The binder, an antibody Fv, covers one face of a helix on a bacterial HicB-like antitoxin domain, along with the loop that follows the helix and a neighboring patch of strands and loops. Target and binder are modeled together, so every structure and binding outcome here is a prediction rather than a measurement.

Target sequence: MREVIIYHGEDSYWIAECPSLPGCISQGKTKEEAIQNAKEAISCYIHALEEDHLSVPSERFDAMVVAV

Starting Fv: VH: QVQLVQSGAEVKKPGSSVKVSCKASGGRFPIPYISWVRQAPGQGLEWMGGIFILLDQANYAQKFQGRVTITADESSAYMELSSLRSEDTAVYYCATPDFARGIPAFAYWGQGTLVTVSS VL: DIQMTQSPSTLSASVGDRVTITCRASQNINNYLAWYQQKPGKAPNLLIYKASNLHTGVPSRFSGSGSGTEFTLTISSLQPDDLATYYCQQSNDLTTFGQGTKVEVK

Modelled complex:
Amino acid sequence: MREVIIYHGEDSYWIAECPSLPGCISQGKTKEEAIQNAKEAISCYIHALEEDHLSVPSERFDAMVVAV
Amino acid sequence: QVQLVQSGAEVKKPGSSVKVSCKASGGRFPIPYISWVRQAPGQGLEWMGGIFILLDQANYAQKFQGRVTITADESSAYMELSSLRSEDTAVYYCATPDFARGIPAFAYWGQGTLVTVSS
Amino acid sequence: DIQMTQSPSTLSASVGDRVTITCRASQNINNYLAWYQQKPGKAPNLLIYKASNLHTGVPSRFSGSGSGTEFTLTISSLQPDDLATYYCQQSNDLTTFGQGTKVEVK
């Protein structure tokens, strides 16, 4: 299970990032759309790693939000 | 709109090396993966290898193992082919899928770089 | 290595004809199959991904079908702009292209 960070982007878009897969970012006009697009992007990213016989980064639950 | 812009044509002697660059621009997000595909005159498309840019992990087609090295920085990928032979005369393309839209196929292509190997 | 074999190598058809190109994989590639169109001097253009999904901006006369080892690209009514070489590509295990199908107009 991979963590996805959802936040508001520019132009009324929602951004979905998968931090355990660097560069795996998608967007949608609603939160629900961004989440669905992230699922597909994660699947494509992982499949491309596997098809190229590369290591898939481990899943992590160490994402945190902190005030600075 | 993602654009891939490649370095210019090159003329090389047998036994030398060539390094072709591919710069990604115009997208809202970093490009996660770039592949290299070549096409000899009058021939079909041949995949050489690809790199996951932010992971700095690359793999290559068996045919090119040992002669090709693919590297990257944040916005560009580089393909170096060594021990050039006349058979390596081809147009070299970079290409990338659109993972953000769930497209695993090459949605974006560079304009191609002609590499001519001749004595 | 997964080998991709296209047929025919060359196809001659009239404007308005239905055109079918086949692509056969040497082993199961599920639906990890794409089709590209290439015109002389140009980079390939993506037409179809995941065997049957039409890429954005591609005319609806293009369609793809198949799974496993046998796939087809269909042009329902050939137009002059469709004169090109077509390639299939698997991405189930590394990447392999078919040898191409050149489509010509009678």
């Amino acid at each position: 299970m991979r963590e996805v960070i959802i936040y508001h982007g520019e132009d009324s878009y929602w951004i979905a990032e998968c931090p355990s897969l660097p560069g795996c970012i998608s967007q949608g006009k609603t939160k629900e759309e961004a989440i669905q697009n992230a699922k597909e992007a994660i699947s494509c990213y992982i499949h491309a790693l596997e098809e190229d016989h590369l290591s898939v980064p481990s899943e992590r639950f160490d994402a945190m939000v902190v005030a600075v | 709109q993602v654009q891939l812009v490649q370095s210019g044509a090159e003329v090389k002697k047998p036994g030398s090396s060539v390094k072709v660059s591919c710069k990604a621009s115009g997208g809202r997000f970093p490009i996660p993966y770039i592949s290299w595909v070549r096409q000899a005159p009058g021939q079909g498309l041949e995949w050489m290898g690809g790199i996951f840019i932010l992971l700095d992990q690359a793999n290559y087609a068996q045919k090119f193992q040992g002669r090709v090295t693919i590297t990257a920085d944040e916005s560009s990928a580089y393909m170096e082919l060594s021990s050039l032979r006349s058979e390596d005369t081809a147009v070299y393309y970079c290409a990338t899928p659109d993972f953000a839209r769930g497209i695993p196929a090459f949605a974006y292509w560079g304009q191609g770089t002609l590499v001519t190997v001749s004595s | 290595d997964i080998q991709m074999t296209q047929s025919p190598s060359t196809l001659s058809a009239s404007v308005g004809d239905r055109v079918t190109i086949t692509c056969r994989a040497s082993q199961n590639i599920n639906n990890y199959l794409a089709w590209y169109q290439q015109k002389p001097g140009k980079a390939p253009n993506l037409l179809i991904y995941k065997a049957s999904n039409l890429h954005t901006g591609v005319p609806s006369r293009f369609s793809g079908s198949g799974s496993g080892t046998e796939f087809t690209l269909t042009i329902s009514s050939l137009q002059p702009d469709d004169l090109a070489t077509y390639y299939c590509q698997q991405s189930n295990d590394l990447t392999t292209f078919g040898q191409g199908t050149k489509v010509e107009v009678k």

Numbering is sequential along each chain, not an antibody scheme. Each mutant is built on and compared with the template, the best design up to that point.

The first mutant is heavy-chain L54V, in CDR-H2, where the leucine rests against target P22. The substitution is predicted to be neutral. Valine still reaches P22, so a shorter hydrophobic side chain seems sufficient for this loop contact.

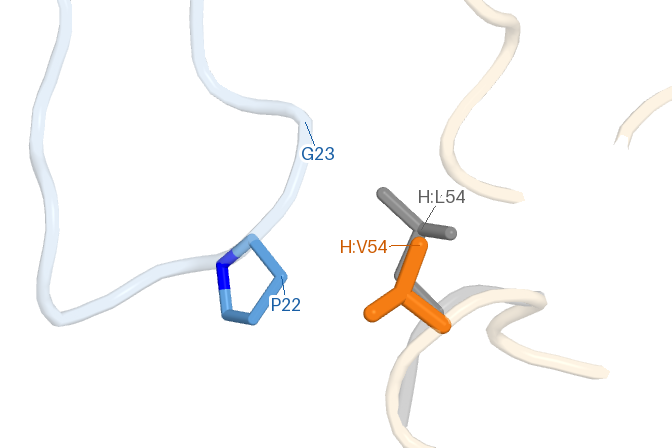
Heavy-chain L54V beside target P22 and G23, with the old side chain in gray, the new one in orange and target residues in blue. Throughout, dashed lines are the polar contacts of just the one model drawn; some don't hold up in repeat predictions, and the text doesn't count them.

Next comes heavy-chain R28S + light-chain N92Y + light-chain T95S. The arginine forms a salt bridge with target D11, the asparagine grazes target H47 and E51, and the threonine grazes E51. The calculation neither favors nor disfavors this mutant. Neither serine holds a steady contact, and the tyrosine only brushes E51. The salt bridge may be dispensable, unless another substitution masks its loss.

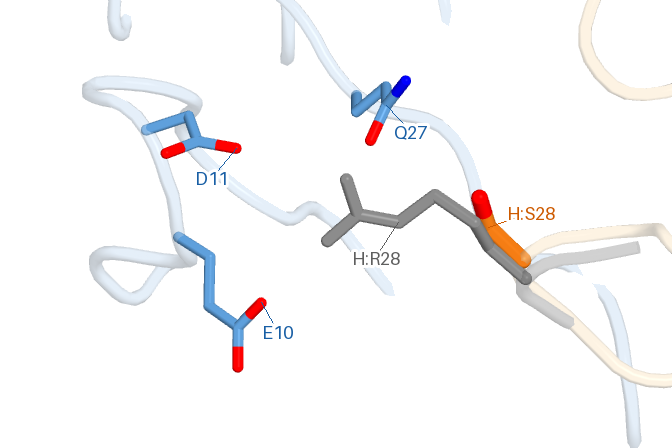
Heavy-chain R28S with target E10, D11 and Q27.

In heavy-chain Y33F + light-chain N92G + light-chain L94F, the outgoing tyrosine hydrogen-bonds to target D52 and the asparagine skims target H47 and E51. The leucine lies against target D52 and H53 and makes a backbone-to-backbone hydrogen bond with E51. Predicted binding is about unchanged. Heavy-chain F33 loses the hydrogen bond and light-chain G92 scarcely meets E51, but light-chain F94 keeps all the leucine's contacts, which may help preserve the fit.

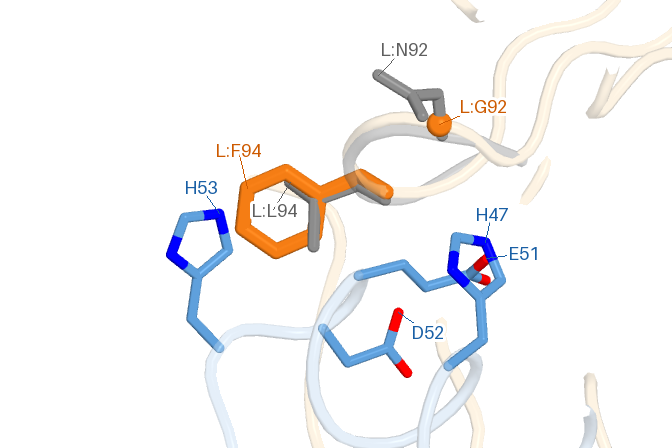
Light-chain L94F and N92G with target H47, E51, D52 and H53.

Heavy-chain G102H adds a side chain in CDR-H3, where the glycine only skims target E40 and C44. This mutant is expected to be a weaker binder. The histidine contacts target N37, E40 and A41, hydrogen-bonding to E40 and the N37 backbone. These gains do not explain the result; the loop may need glycine's small size or backbone freedom.

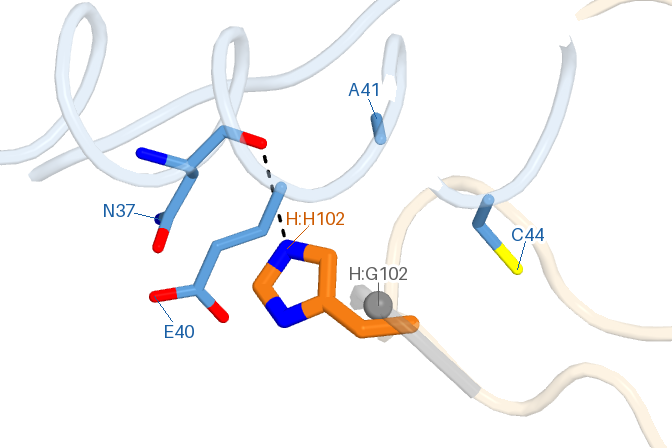
Heavy-chain G102H with target N37, E40, A41 and C44.

Light-chain S91H replaces a CDR-L3 serine that has a backbone hydrogen bond with target H47. The calculation favors it, and it becomes the template. The histidine hydrogen-bonds to target E51 instead, and its greater size may suit this edge of the helix better than serine's.

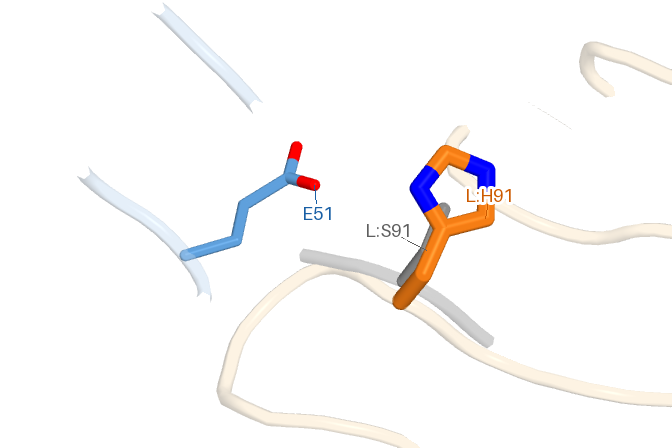
Light-chain S91H with target E51.

Heavy-chain N59F removes an asparagine that hydrogen-bonds to the backbone of target D52 and leans on target L54. It is predicted to be neutral. The ring lies against both residues, while heavy-chain P32 gains target G23 and heavy-chain Y33 loses its packing against D52. New packing plausibly offsets the lost hydrogen bond.

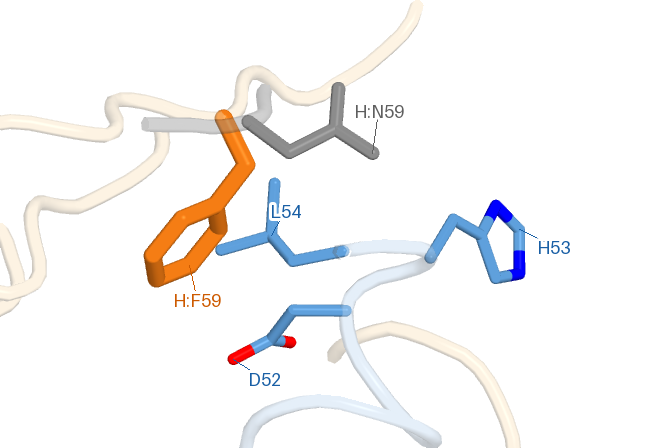
Heavy-chain N59F with target D52, H53 and L54.

The next mutant is heavy-chain R28F + heavy-chain P32N + light-chain H91D. In the template, the arginine hydrogen-bonds to target Q27, the proline sits against target Y45, and the histidine bonds to target E51. The combination is predicted to be deleterious. The phenylalanine only grazes target I15 and Q27, while the asparagine keeps Y45 and bonds to the target G23 backbone. The aspartate restores the backbone bond with target H47 but puts negative charge near E51. Repulsion is a likely cause, though no single substitution is isolated.

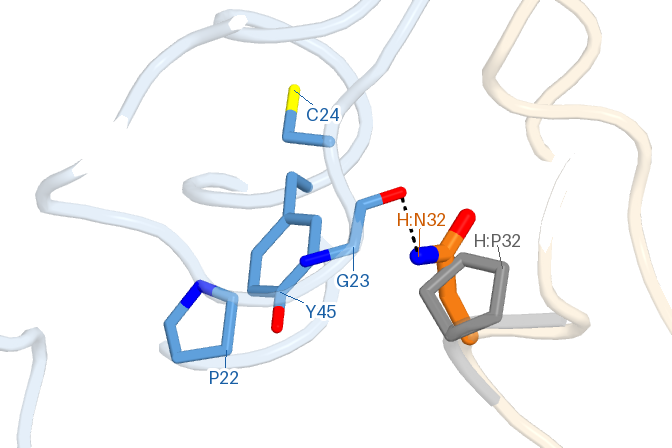
Heavy-chain P32N with target P22, G23, C24 and Y45.

Heavy-chain P32V changes only the CDR-H1 proline that touches target Y45. The mutant is expected to bind about as well as the template. Valine keeps Y45 and adds target G23, while heavy-chain F29 and P30 pick up target S26 and I25, respectively. The proline ring appears unnecessary, and the extra contacts bring no evident gain.

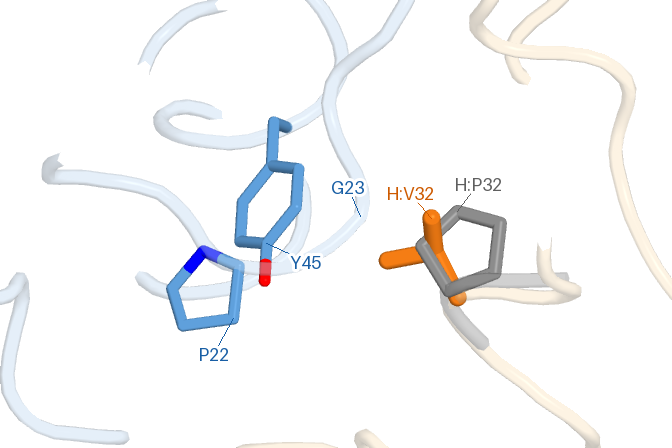
Heavy-chain P32V with target P22, G23 and Y45.

Heavy-chain F29G deletes a ring that covers target I15, I25 and Q27. The calculation is indifferent to it. Glycine retains only a faint contact with I25, suggesting that this strand patch contributes less than its packing implies.

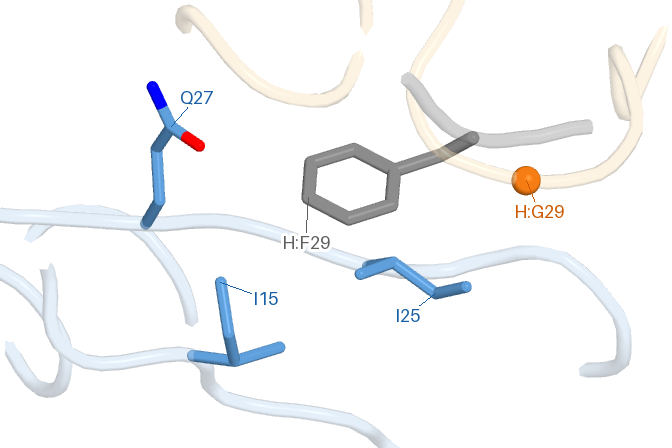
Heavy-chain F29G with target I15, I25 and Q27.

Heavy-chain F52K replaces a CDR-H2 ring nestled among target Y45, A48, L49 and L54. It is disfavored by the calculation. Lysine forms a salt bridge with target D52 and a hydrogen bond to the A48 backbone, and still touches A48, L49 and L54. However, both it and heavy-chain L55 lose Y45, and heavy-chain Y33 no longer rests against D52. The polar gains apparently cannot repay the loss of a broad ring on this hydrophobic patch.

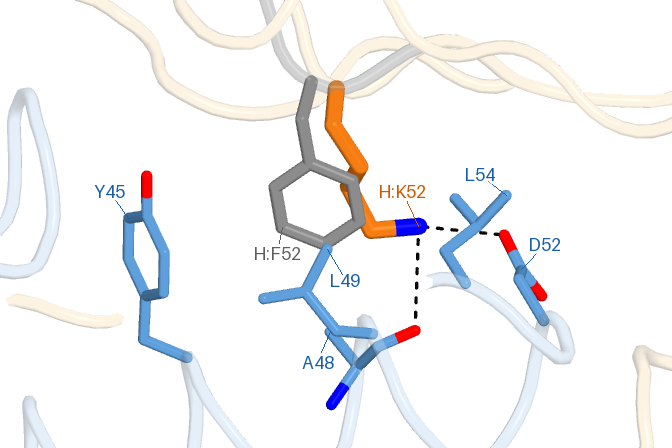
Heavy-chain F52K with target Y45, A48, L49, D52 and L54.

Heavy-chain F99I alters the CDR-H3 residue lying across target C44, Y45 and A48. The substitution is predicted to be neutral. Isoleucine keeps C44 and Y45 and trades A48 for target A41, so hydrophobic bulk seems to matter more here than aromaticity.

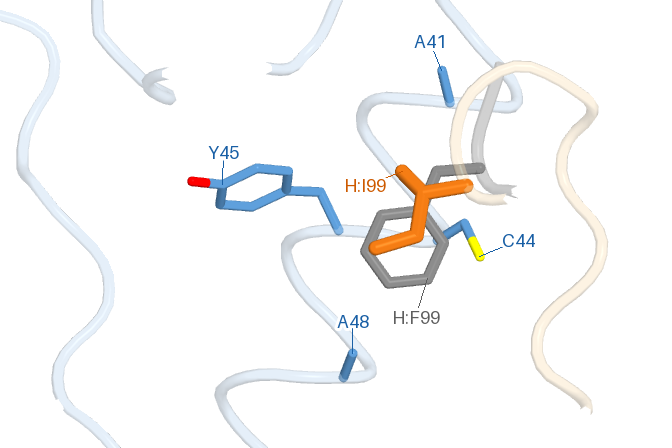
Heavy-chain F99I with target A41, C44, Y45 and A48.

In heavy-chain F99E + heavy-chain I103V + light-chain L94Q, the same phenylalanine goes, along with an isoleucine grazing target C44 and the leucine that meets target E51, D52 and H53. This mutant is expected to be a much weaker binder. Glutamate hardly reaches the helix, valine has no stable contact, and glutamine makes only a backbone hydrogen bond with D52. Light-chain H91 also loses its bond to E51. Stripping hydrophobic packing from both chains probably does the damage, though the shares cannot be separated.

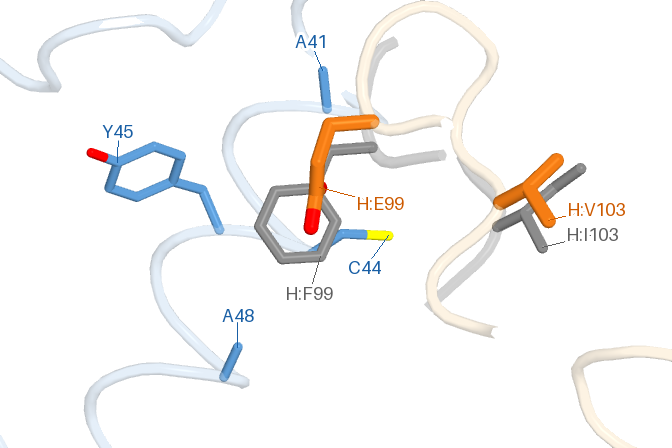
Heavy-chain F99E and I103V with target A41, C44, Y45 and A48.

Heavy-chain L54I returns to the leucine against target P22. No real change in binding is predicted. Isoleucine keeps that contact, as valine does, suggesting that aliphatic shape matters little here.

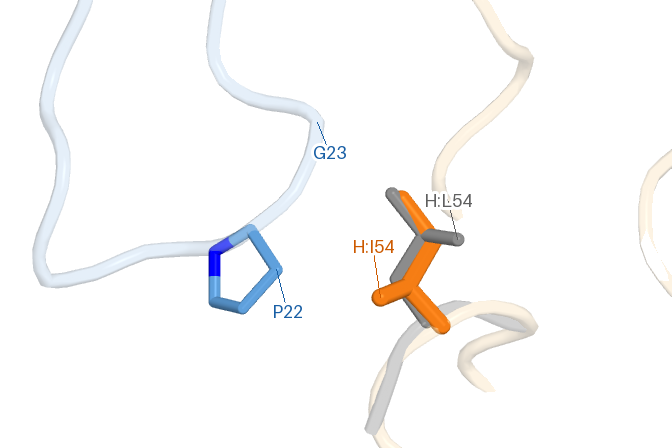
Heavy-chain L54I with target P22 and G23.

Heavy-chain F52L puts leucine in place of the ring touching target Y45, A48, L49 and L54. It is predicted to be strongly deleterious. Leucine holds Y45 and L49 but misses A48 and L54, and small gains at heavy-chain N59 and light-chain H91 do not compensate. Together with the lysine mutant, this suggests that the site needs a side chain spanning the whole patch, and that hydrophobicity alone is insufficient.

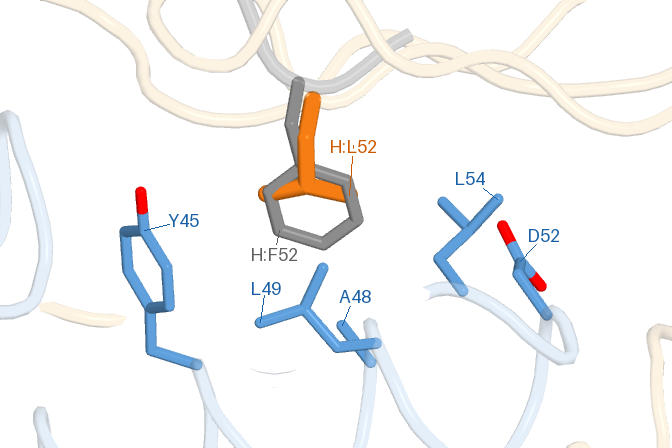
Heavy-chain F52L with target Y45, A48, L49, D52 and L54.

Heavy-chain L54Q swaps the leucine beside target P22 for a polar residue. The mutant is expected to be a stronger binder and becomes the template. Glutamine keeps P22 and extends to target G23. No new hydrogen bond appears, so its advantage over the aliphatic residues may lie in its longer reach.

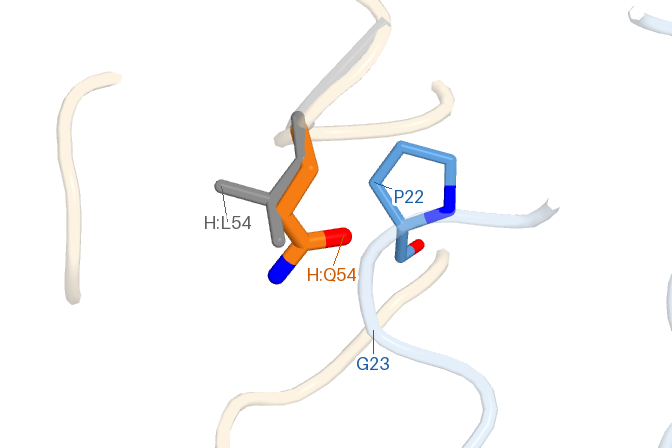
Heavy-chain L54Q with target P22 and G23.

Heavy-chain G102P revisits the glycine that skims target E40 and C44. The calculation disfavors it. Proline presses more closely against both residues, yet, as with histidine, more contact does not help. Both results point to a need for flexibility or little bulk.

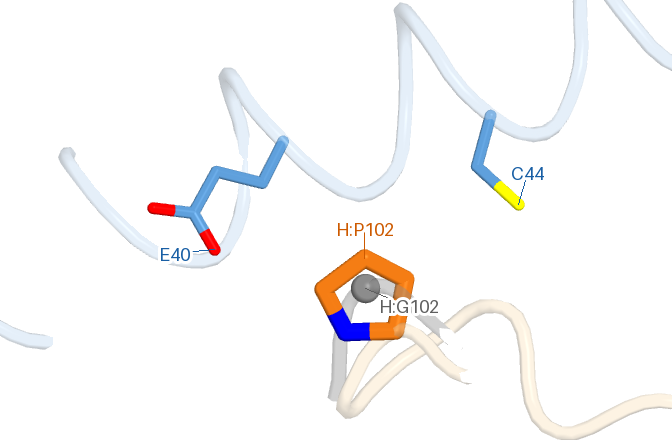
Heavy-chain G102P with target E40 and C44.

Light-chain Y32W enlarges a CDR-L1 ring that only lightly touches target H47 and E51 in the template. It is predicted to be neutral. Tryptophan lies against H47 and hydrogen-bonds to it, and heavy-chain F99 gains target A41. The contacts do not explain the lack of benefit.

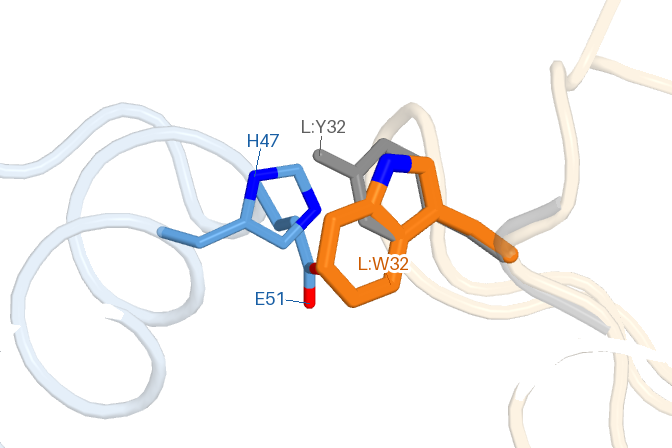
Light-chain Y32W with target H47 and E51.

Heavy-chain Y33K + light-chain H91I + light-chain N92H replaces the tyrosine hydrogen-bonded to target D52, the histidine bonded to target E51 and the asparagine grazing E51. The combination is predicted to be beneficial and becomes the template. Lysine forms a salt bridge with D52, isoleucine makes the backbone hydrogen bond with target H47, and the new histidine brushes H47 and E51. Heavy-chain W47 now rests against D52, and light-chain Y32 against H47. Charge pairing that leaves heavy-chain F52 in place is a plausible reason, but the credit belongs to the set. Evidently the E51 bond from light-chain position 91 is not essential.

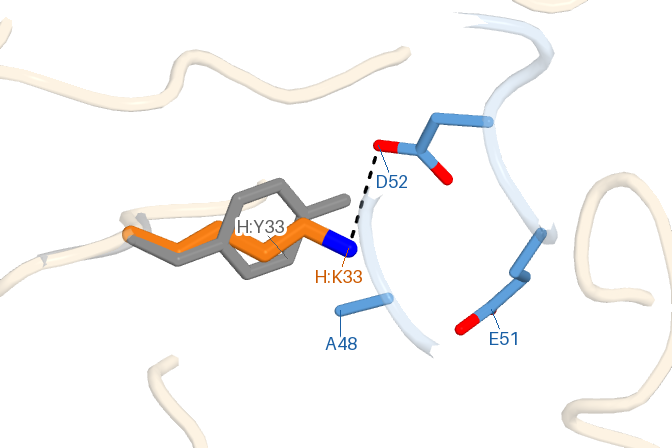
Heavy-chain Y33K with target A48, E51 and D52.

This last template is the best design overall. It carries heavy-chain Y33K + L54Q and light-chain S91I + N92H, has a confidently modeled interface, and is expected to be a much stronger binder than the starting Fv.

Final Fv: VH: QVQLVQSGAEVKKPGSSVKVSCKASGGRFPIPKISWVRQAPGQGLEWMGGIFIQLDQANYAQKFQGRVTITADESSAYMELSSLRSEDTAVYYCATPDFARGIPAFAYWGQGTLVTVSS VL: DIQMTQSPSTLSASVGDRVTITCRASQNINNYLAWYQQKPGKAPNLLIYKASNLHTGVPSRFSGSGSGTEFTLTISSLQPDDLATYYCQQIHDLTTFGQGTKVEVK

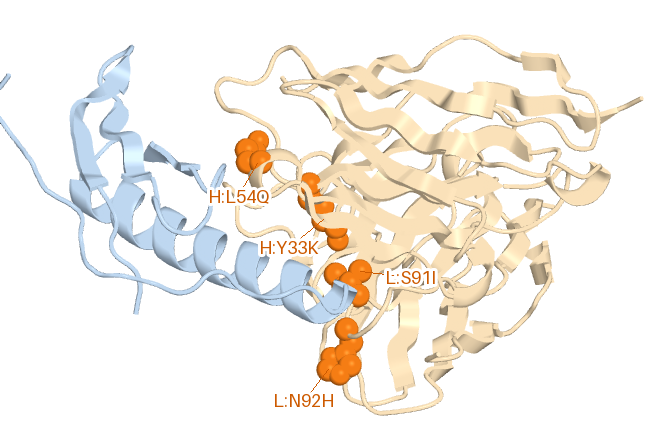
The final complex, with the target in pale blue, the binder in pale orange and side chains that differ from the start as orange spheres.

The predictions favor a binder anchored on the hydrophobic surface around target C44, Y45, A48, L49 and L54. That means phenylalanine at heavy-chain 52 and a substantial hydrophobic residue, phenylalanine or isoleucine, at heavy-chain 99. At the edges, they favor glutamine at heavy-chain 54, reaching target P22 and G23, and glycine at heavy-chain 102. Near the acidic end of the helix, they favor histidine at light-chain 91 or, better still, isoleucine there combined with histidine at light-chain 92 and lysine at heavy-chain 33, facing target D52. Leucine or phenylalanine appears to suit light-chain 94, while heavy-chain 29, 32 and 59 and light-chain 32 tolerate the single substitutions tried.

The calculations argue against replacing the heavy-chain 52 ring or the heavy-chain 102 glycine, even when new contacts result. On the evidence of combined mutants only, it also seems best to avoid acidic residues at light-chain 91 and heavy-chain 99, and glutamine at light-chain 94.